# Fitting a nanobody to phosphoglycerate mutase

This site on phosphoglycerate mutase, a glycolytic enzyme here from Pseudomonadota, posed a mixed chemical problem. Aromatic and aliphatic side chains lay among lysines, an aspartate and exposed backbone groups, so a binder had to cover greasy surface without leaving polar atoms unpaired.

Target sequence: MTQTHIILVRHGEAASLWSEHHDPGLSADGIAQADRVSKTFGGKFLSYKLCSSPKSRAIETMKPIALEQAKEFIIQDIFSEIPSHDIQSEHKQEWLQNIFQLPLEELPESVKVWRQDLIQWLESCADNAIITTHFMVINALVSYLTKQNTIAYFYPGYASRTEIWLKGGSLIKLKLGDDKKTVINL

Starting nanobody: QVQLVESGGGLVQAGGSLTLSCVASGRTRIPLMMGWFRQAPGKEREFVAAIDLVRDTTNYADSVKGRFTISRDDAKNTVYLQMNSLKPEETAVYYCAASTEYGPVDEPEAYDYWGQGTQVTVSS

A model of the two together, with the target as the first chain:
Amino acid sequence: MTQTHIILVRHGEAASLWSEHHDPGLSADGIAQADRVSKTFGGKFLSYKLCSSPKSRAIETMKPIALEQAKEFIIQDIFSEIPSHDIQSEHKQEWLQNIFQLPLEELPESVKVWRQDLIQWLESCADNAIITTHFMVINALVSYLTKQNTIAYFYPGYASRTEIWLKGGSLIKLKLGDDKKTVINL
Amino acid sequence: QVQLVESGGGLVQAGGSLTLSCVASGRTRIPLMMGWFRQAPGKEREFVAAIDLVRDTTNYADSVKGRFTISRDDAKNTVYLQMNSLKPEETAVYYCAASTEYGPVDEPEAYDYWGQGTQVTVSS
């Protein structure tokens, strides 16, 4: 009966790593992207909960949204990007391309657990929310809701808005964010 | 981009049958909804039939229920509309539609991609 509206915002473009950081914030373009998306929310979203992944790039994307809404936001580990800590840095992009091709039942166990936790969160979610998060989190949720056999469905662009409407846990509407190839930050 | 190409239209006598086909091509995500709409001269585009690929169901306008059947062939990327017991008032341009987004299957605004249409003329 009650609808739940979830807006997933992919973080803006991250700053280039220039020697010392494993958790960079937004680039200048990323800051501009975050500012632009914040202005798309308006007053009709004042009742929405604001949540962010703990990564700097997601937090910095949420800040102008939270300012526009005059609200605090909550940081939640559940919105963190697909686990890749066991993969050597020079191999992470190749590893991710393989992940895109795998059937769900062939995903690495750490990825299966991560995906299952996201699904559990989604099934218990009862509040309208705006969430700044990552490429694979958005894809895991969308591919689950649309009954896909793989974990990736589309290429959400920087600071894009992907919108999910649920009723009784069932998908009733989906609007995809800007479908654009970008660097995927692992 | 997806391209949708309809075929199978033409002239048929009242009470006759036609099968429309819609072939999807191009590099795109798998559609979540596929359907048929029609537009008679001077009228708004109206819903005919759809396949909801999220719920794995078919849906029909009340006016065609029991006479029309929508189906798909995944191997050929083709959607079909079998139209039986055709009536003169079903004369229209028939459009194939598809969406990689999700929403009400009977609303034209829920569909991203449209074919150019195929004419169906049902004579008295």

All structures and binding outcomes here were predictions, with no experimental measurements behind them.

Numbering runs sequentially along each chain; residues cited from 145 upward are the target's, and lower numbers are the binder's. Each design was made from and compared with the reference, the best design so far, initially the starting nanobody.

## R29->P + R55->L

R29->P in CDR1 and R55->L in CDR2 made the modelled interaction far weaker. R29 had rested against target Y153 and F154 and formed a salt bridge with D179, while R55 had hydrogen-bonded to the L171 backbone. The variant could not be placed reliably. Lost polar contacts or proline's backbone restriction could have been responsible, but the substitutions were not separated.

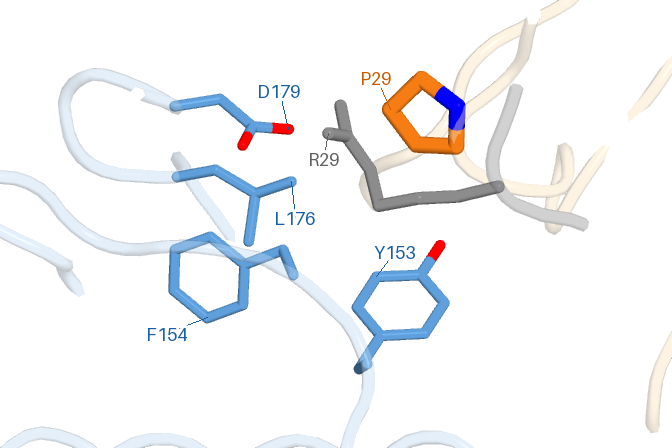
R29->P laid onto the earlier pose near target Y153, F154, L176 and D179, with the old side chain gray, the new one orange and target residues blue. The close-ups each come from a single predicted structure, whose polar contacts are dashed; some don't hold up in repeat predictions, and the text doesn't count them.

## I30->R

With I30->R in CDR1, predicted binding was essentially unchanged, and the reference stayed. Both residues hydrogen-bonded to target Y153 through their backbone, which probably explained the tolerance for such a different side chain.

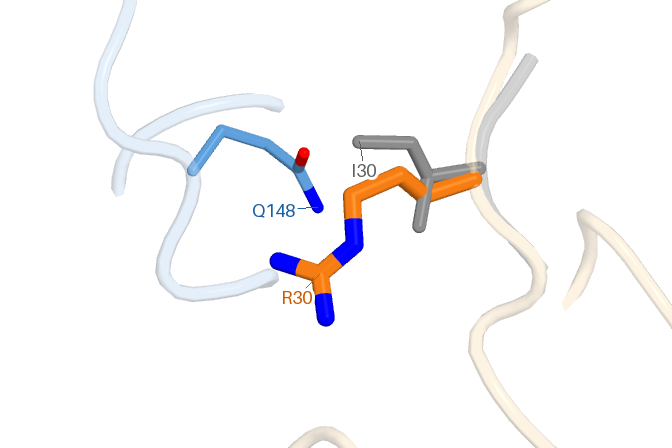
I30->R beside target Q148.

## Y102->D

Y102->D in CDR3 greatly weakened the modelled interaction. The tyrosine had lain against target L171, I172 and L174 and paired its backbone with that of L174. Aspartate, short and charged, was probably a poor match for this hydrophobic strand, and no dependable binding geometry emerged.

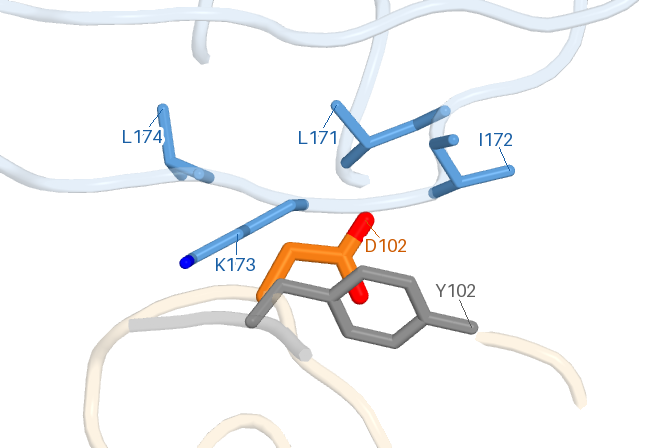
Y102->D laid onto the earlier pose, with target L171, I172, K173 and L174.

## Y102->I

The modelled interaction also became far weaker with Y102->I. Again the binder had no reliable placement. Hydrophobicity alone was apparently insufficient: a beta-branched isoleucine lacks the reach and flat face that the ring had offered the target strand.

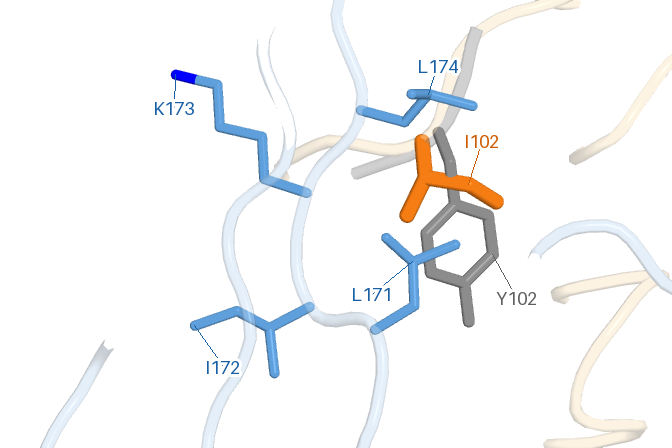
Y102->I with target L171, I172, K173 and L174.

## R29->S

R29->S left the computed interaction much weaker. Serine hydrogen-bonded to the target Y153 backbone but gave up arginine's aromatic packing and D179 salt bridge. Binder Y102 also lost its packing against L174, suggesting that the disturbance reached CDR3.

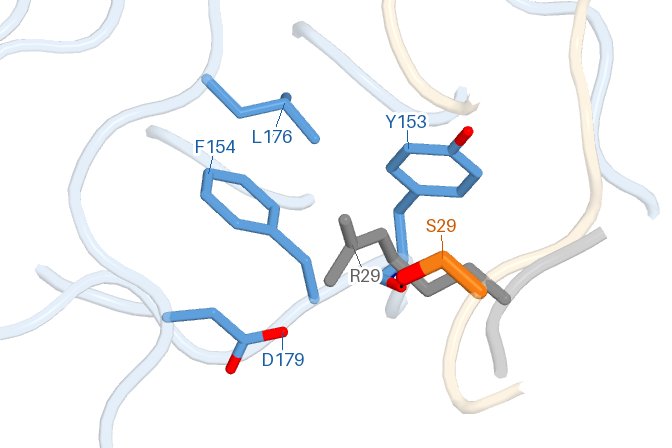
R29->S near target Y153, F154, L176 and D179.

## I30->R + T100->L

Together, I30->R and the CDR3 substitution T100->L strengthened the modelled interaction, and this design became the reference. L100 kept threonine's backbone hydrogen bond to target Y153, whereas position 30 lost its own and only grazed Q148 and Y153. Since I30->R alone had been neutral, leucine was the likelier contributor, alone or in combination. The contacts did not explain the gain.

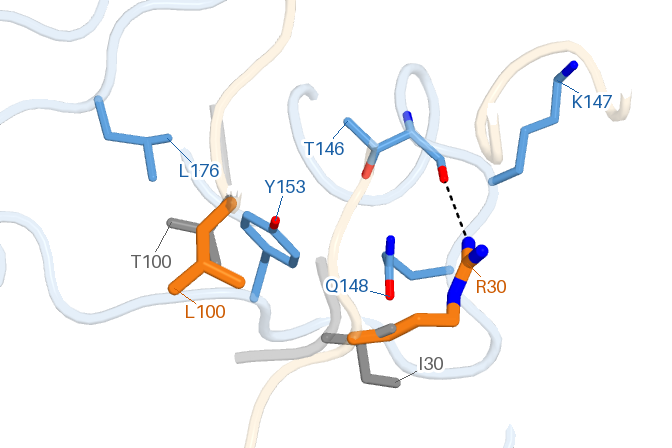
I30->R + T100->L with target T146, K147, Q148, Y153 and L176.

## A110->N + D112->Q

A110->N + D112->Q, both in CDR3, gave a stronger modelled interaction and were carried forward. Neither original residue had held a steady target contact; afterward, N110 brushed target K173 and Q112 still had none. Removing a negative charge or altering the loop's shape might have helped, but neither substitution could be credited individually.

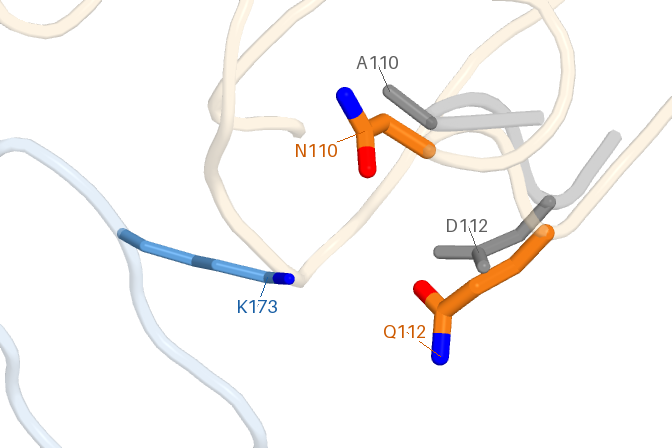
A110->N + D112->Q with target K173.

## R55->Y + E101->D

The modelled interaction got weaker with R55->Y + E101->D. Y55 kept the hydrogen bond to the target L171 backbone and, along with binder V54, gained packing against K147. In CDR3, D101 still touched K175 and bonded to the L176 backbone, but lost glutamate's K175 salt bridge and L176 packing. Binder L100 also lost its bond to Y153. Aspartate's shorter reach was a plausible cause, although it was not tested alone.

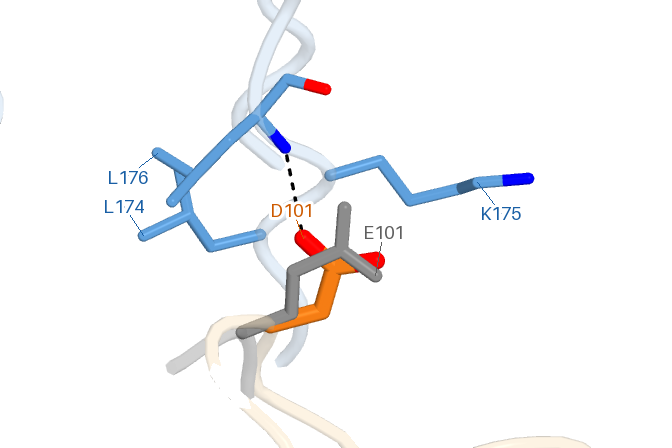
E101->D beside target L174, K175 and L176.

## R29->D + L100->F

R29->D + L100->F made no appreciable difference to predicted binding and was not kept. D29 gave up all of arginine's steady contacts with target Y153, F154 and D179, and binder V54 lost its packing against T146. F100 preserved the backbone bond to Y153. Phenylalanine may have offset the losses, or R29 may have mattered less here than in the starting nanobody.

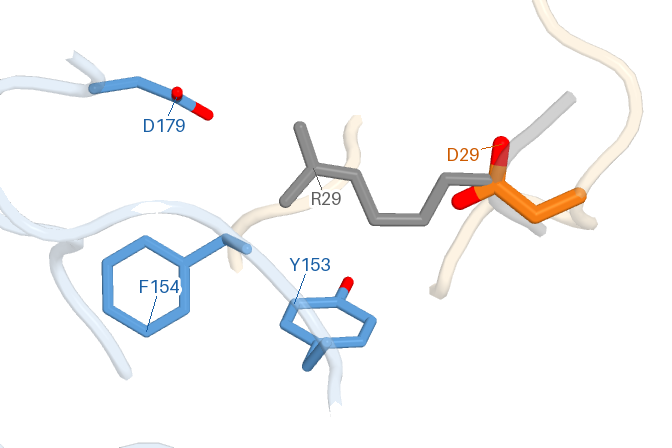
R29->D near target Y153, F154 and D179.

## L32->D + V54->P

Combining L32->D in CDR1 with V54->P in CDR2 sharply weakened the modelled interaction. Position 32 kept target T146 but lost Y153, while P54 added K147 to valine's T146 contact. Binder R29 lost its Y153 hydrogen bond, F154 packing and D179 salt bridge. New bonds from R29, R30 and R55 to the target backbone at A152, T146 and L145, respectively, did not compensate. A partly buried carboxylate or a proline-constrained loop could have been to blame.

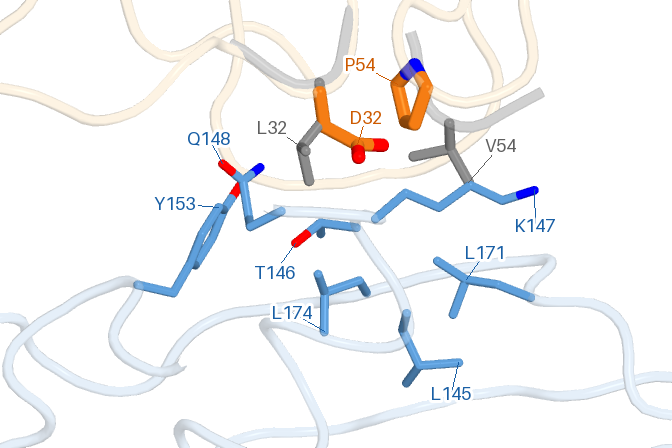
L32->D + V54->P among target L145, T146, K147, Q148, Y153, L171 and L174.

## V54->T

V54->T alone was enough to make the modelled interaction far weaker. Valine had sat against target T146, whereas threonine only skimmed T146 and K147. The two are similar in shape, so the likely cost lay in replacing a methyl with a hydroxyl that must shed water to pack.

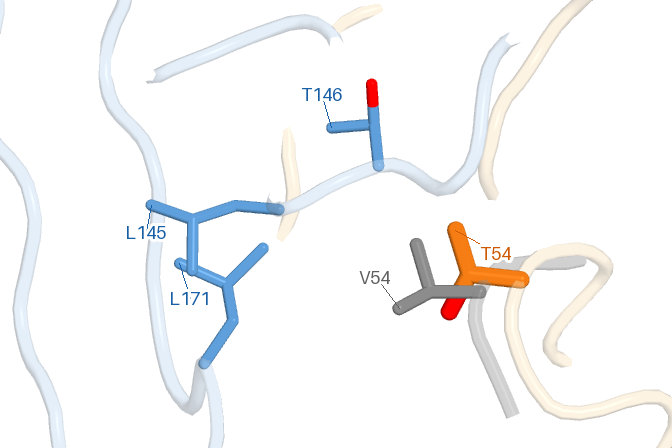
V54->T with target L145, T146 and L171.

## R55->Y

On its own, R55->Y left the modelled interaction about level, so the reference kept arginine. Tyrosine retained the bond to the target L171 backbone and added packing against K147 and L171, and binder V54 also reached K147. Extra contacts thus brought no clear benefit. The result pointed to E101->D as the likely liability in the earlier pair.

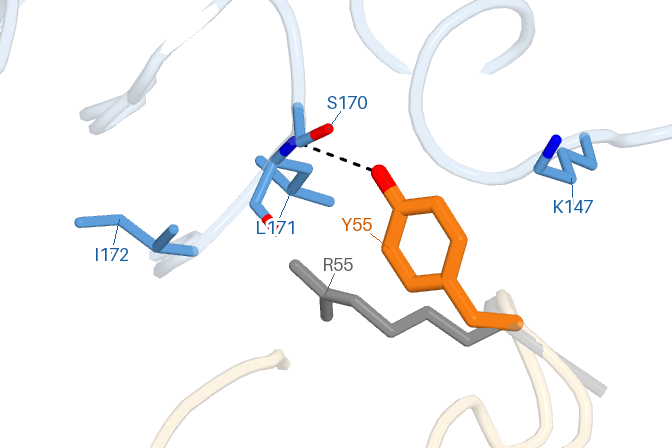
R55->Y beside target K147, S170, L171 and I172.

## L32->A

The modelled interaction grew stronger with L32->A, which joined the reference. Leucine had pressed against target T146 and Y153; alanine hardly reached them. Binder R29 gained a bond to the A152 backbone while losing F154 and D179, the R30 backbone bonded to Q148, and V54 shifted its packing from T146 to L171. The smaller side chain may have let neighbouring residues settle more favorably.

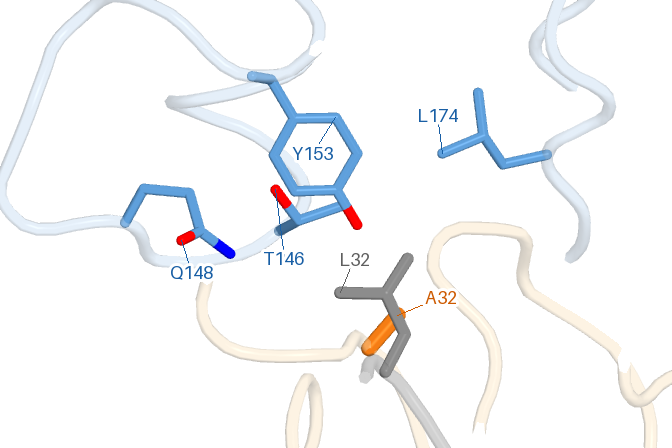
L32->A with target T146, Q148, Y153 and L174.

## P31->V

P31->V in CDR1 produced a far weaker modelled interaction. Proline had made no steady target contact, yet the valine variant could not be positioned with confidence. Proline's ring may have held the loop in shape for its neighbours.

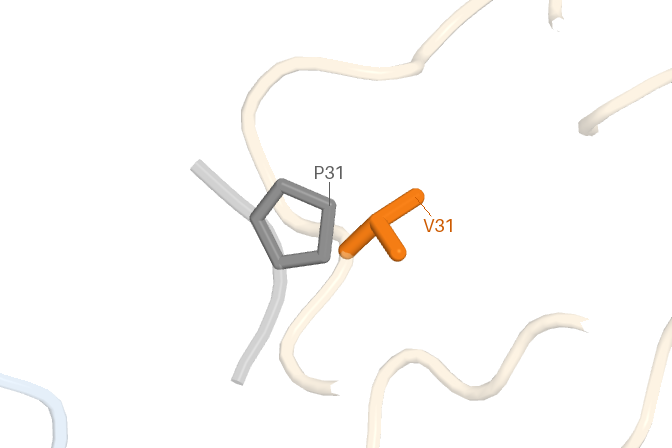
P31->V, with no target residue close enough to be drawn.

## L100->V + Y102->H

With L100->V + Y102->H, predicted binding became much weaker. V100 kept leucine's backbone bond and packing with target Y153 and added L176. H102 kept tyrosine's strand contacts, adding K173 and a bond to the I172 backbone. Binder V54 and R55 gained contacts with K147 and I172, respectively, but R27 in CDR1 lost a salt bridge with D179. The contacts poorly explained so large a drop; burying the more polar histidine was one possibility.

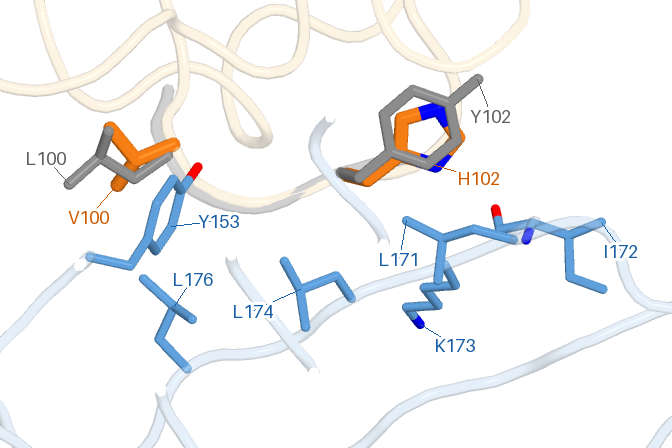
L100->V + Y102->H with target Y153, L171, I172, K173, L174 and L176.

## L100->G + Y102->F

L100->G + Y102->F weakened the modelled interaction. F102 reproduced tyrosine's contacts, while G100 kept the backbone bond to target Y153 but lost the packing. Binder R29 also lost its bond to A152. Glycine's missing side chain and flexibility seemed the likelier cause, though a role for tyrosine's hydroxyl was not excluded.

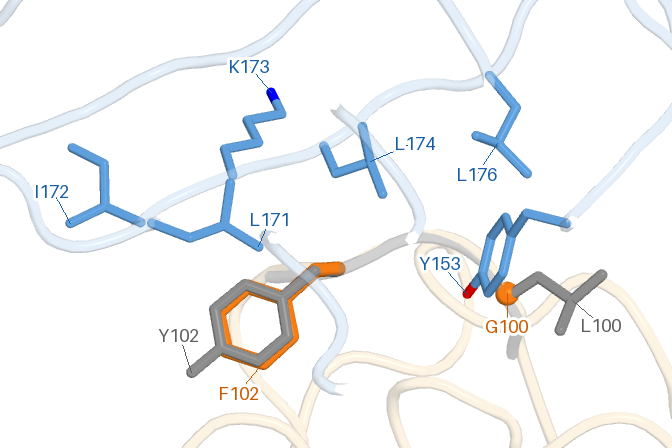
L100->G + Y102->F with target Y153, L171, I172, K173, L174 and L176.

## I30->R + L32->A + T100->L + A110->N + D112->Q

The best design carried these substitutions. Its modelled interaction was far stronger than the starting nanobody's, and its interface was confidently predicted.

Final sequence: QVQLVESGGGLVQAGGSLTLSCVASGRTRRPAMMGWFRQAPGKEREFVAAIDLVRDTTNYADSVKGRFTISRDDAKNTVYLQMNSLKPEETAVYYCAASLEYGPVDEPENYQYWGQGTQVTVSS

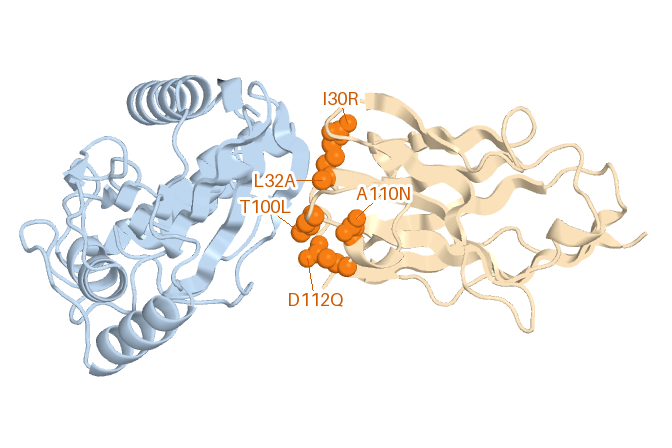
The whole final complex, with the target pale blue, the binder pale orange and side chains that differ from the start as orange spheres.

## What the predictions favored

In CDR3, the predictions favored tyrosine at 102 against target L171, I172 and L174, glutamate at 101 long enough to pair with K175, and leucine at 100 against Y153. In CDR2, they favored nonpolar valine at 54, while arginine or tyrosine at 55 could bond to the target L171 backbone.

CDR1 did best with proline at 31 and a small alanine at 32. Alongside them, R27 engaged target Y155 and D179, R29 engaged A152 and Y153, and the R30 backbone bonded to Q148. The neutral CDR3 pair N110 and Q112 was also favored, despite little direct contact.

The clearest things to avoid in the models were aspartate or isoleucine at 102, threonine at 54, valine at 31 and, at least in the starting background, serine at 29. Side-chain shape and loop geometry appeared to matter more than simply adding contacts.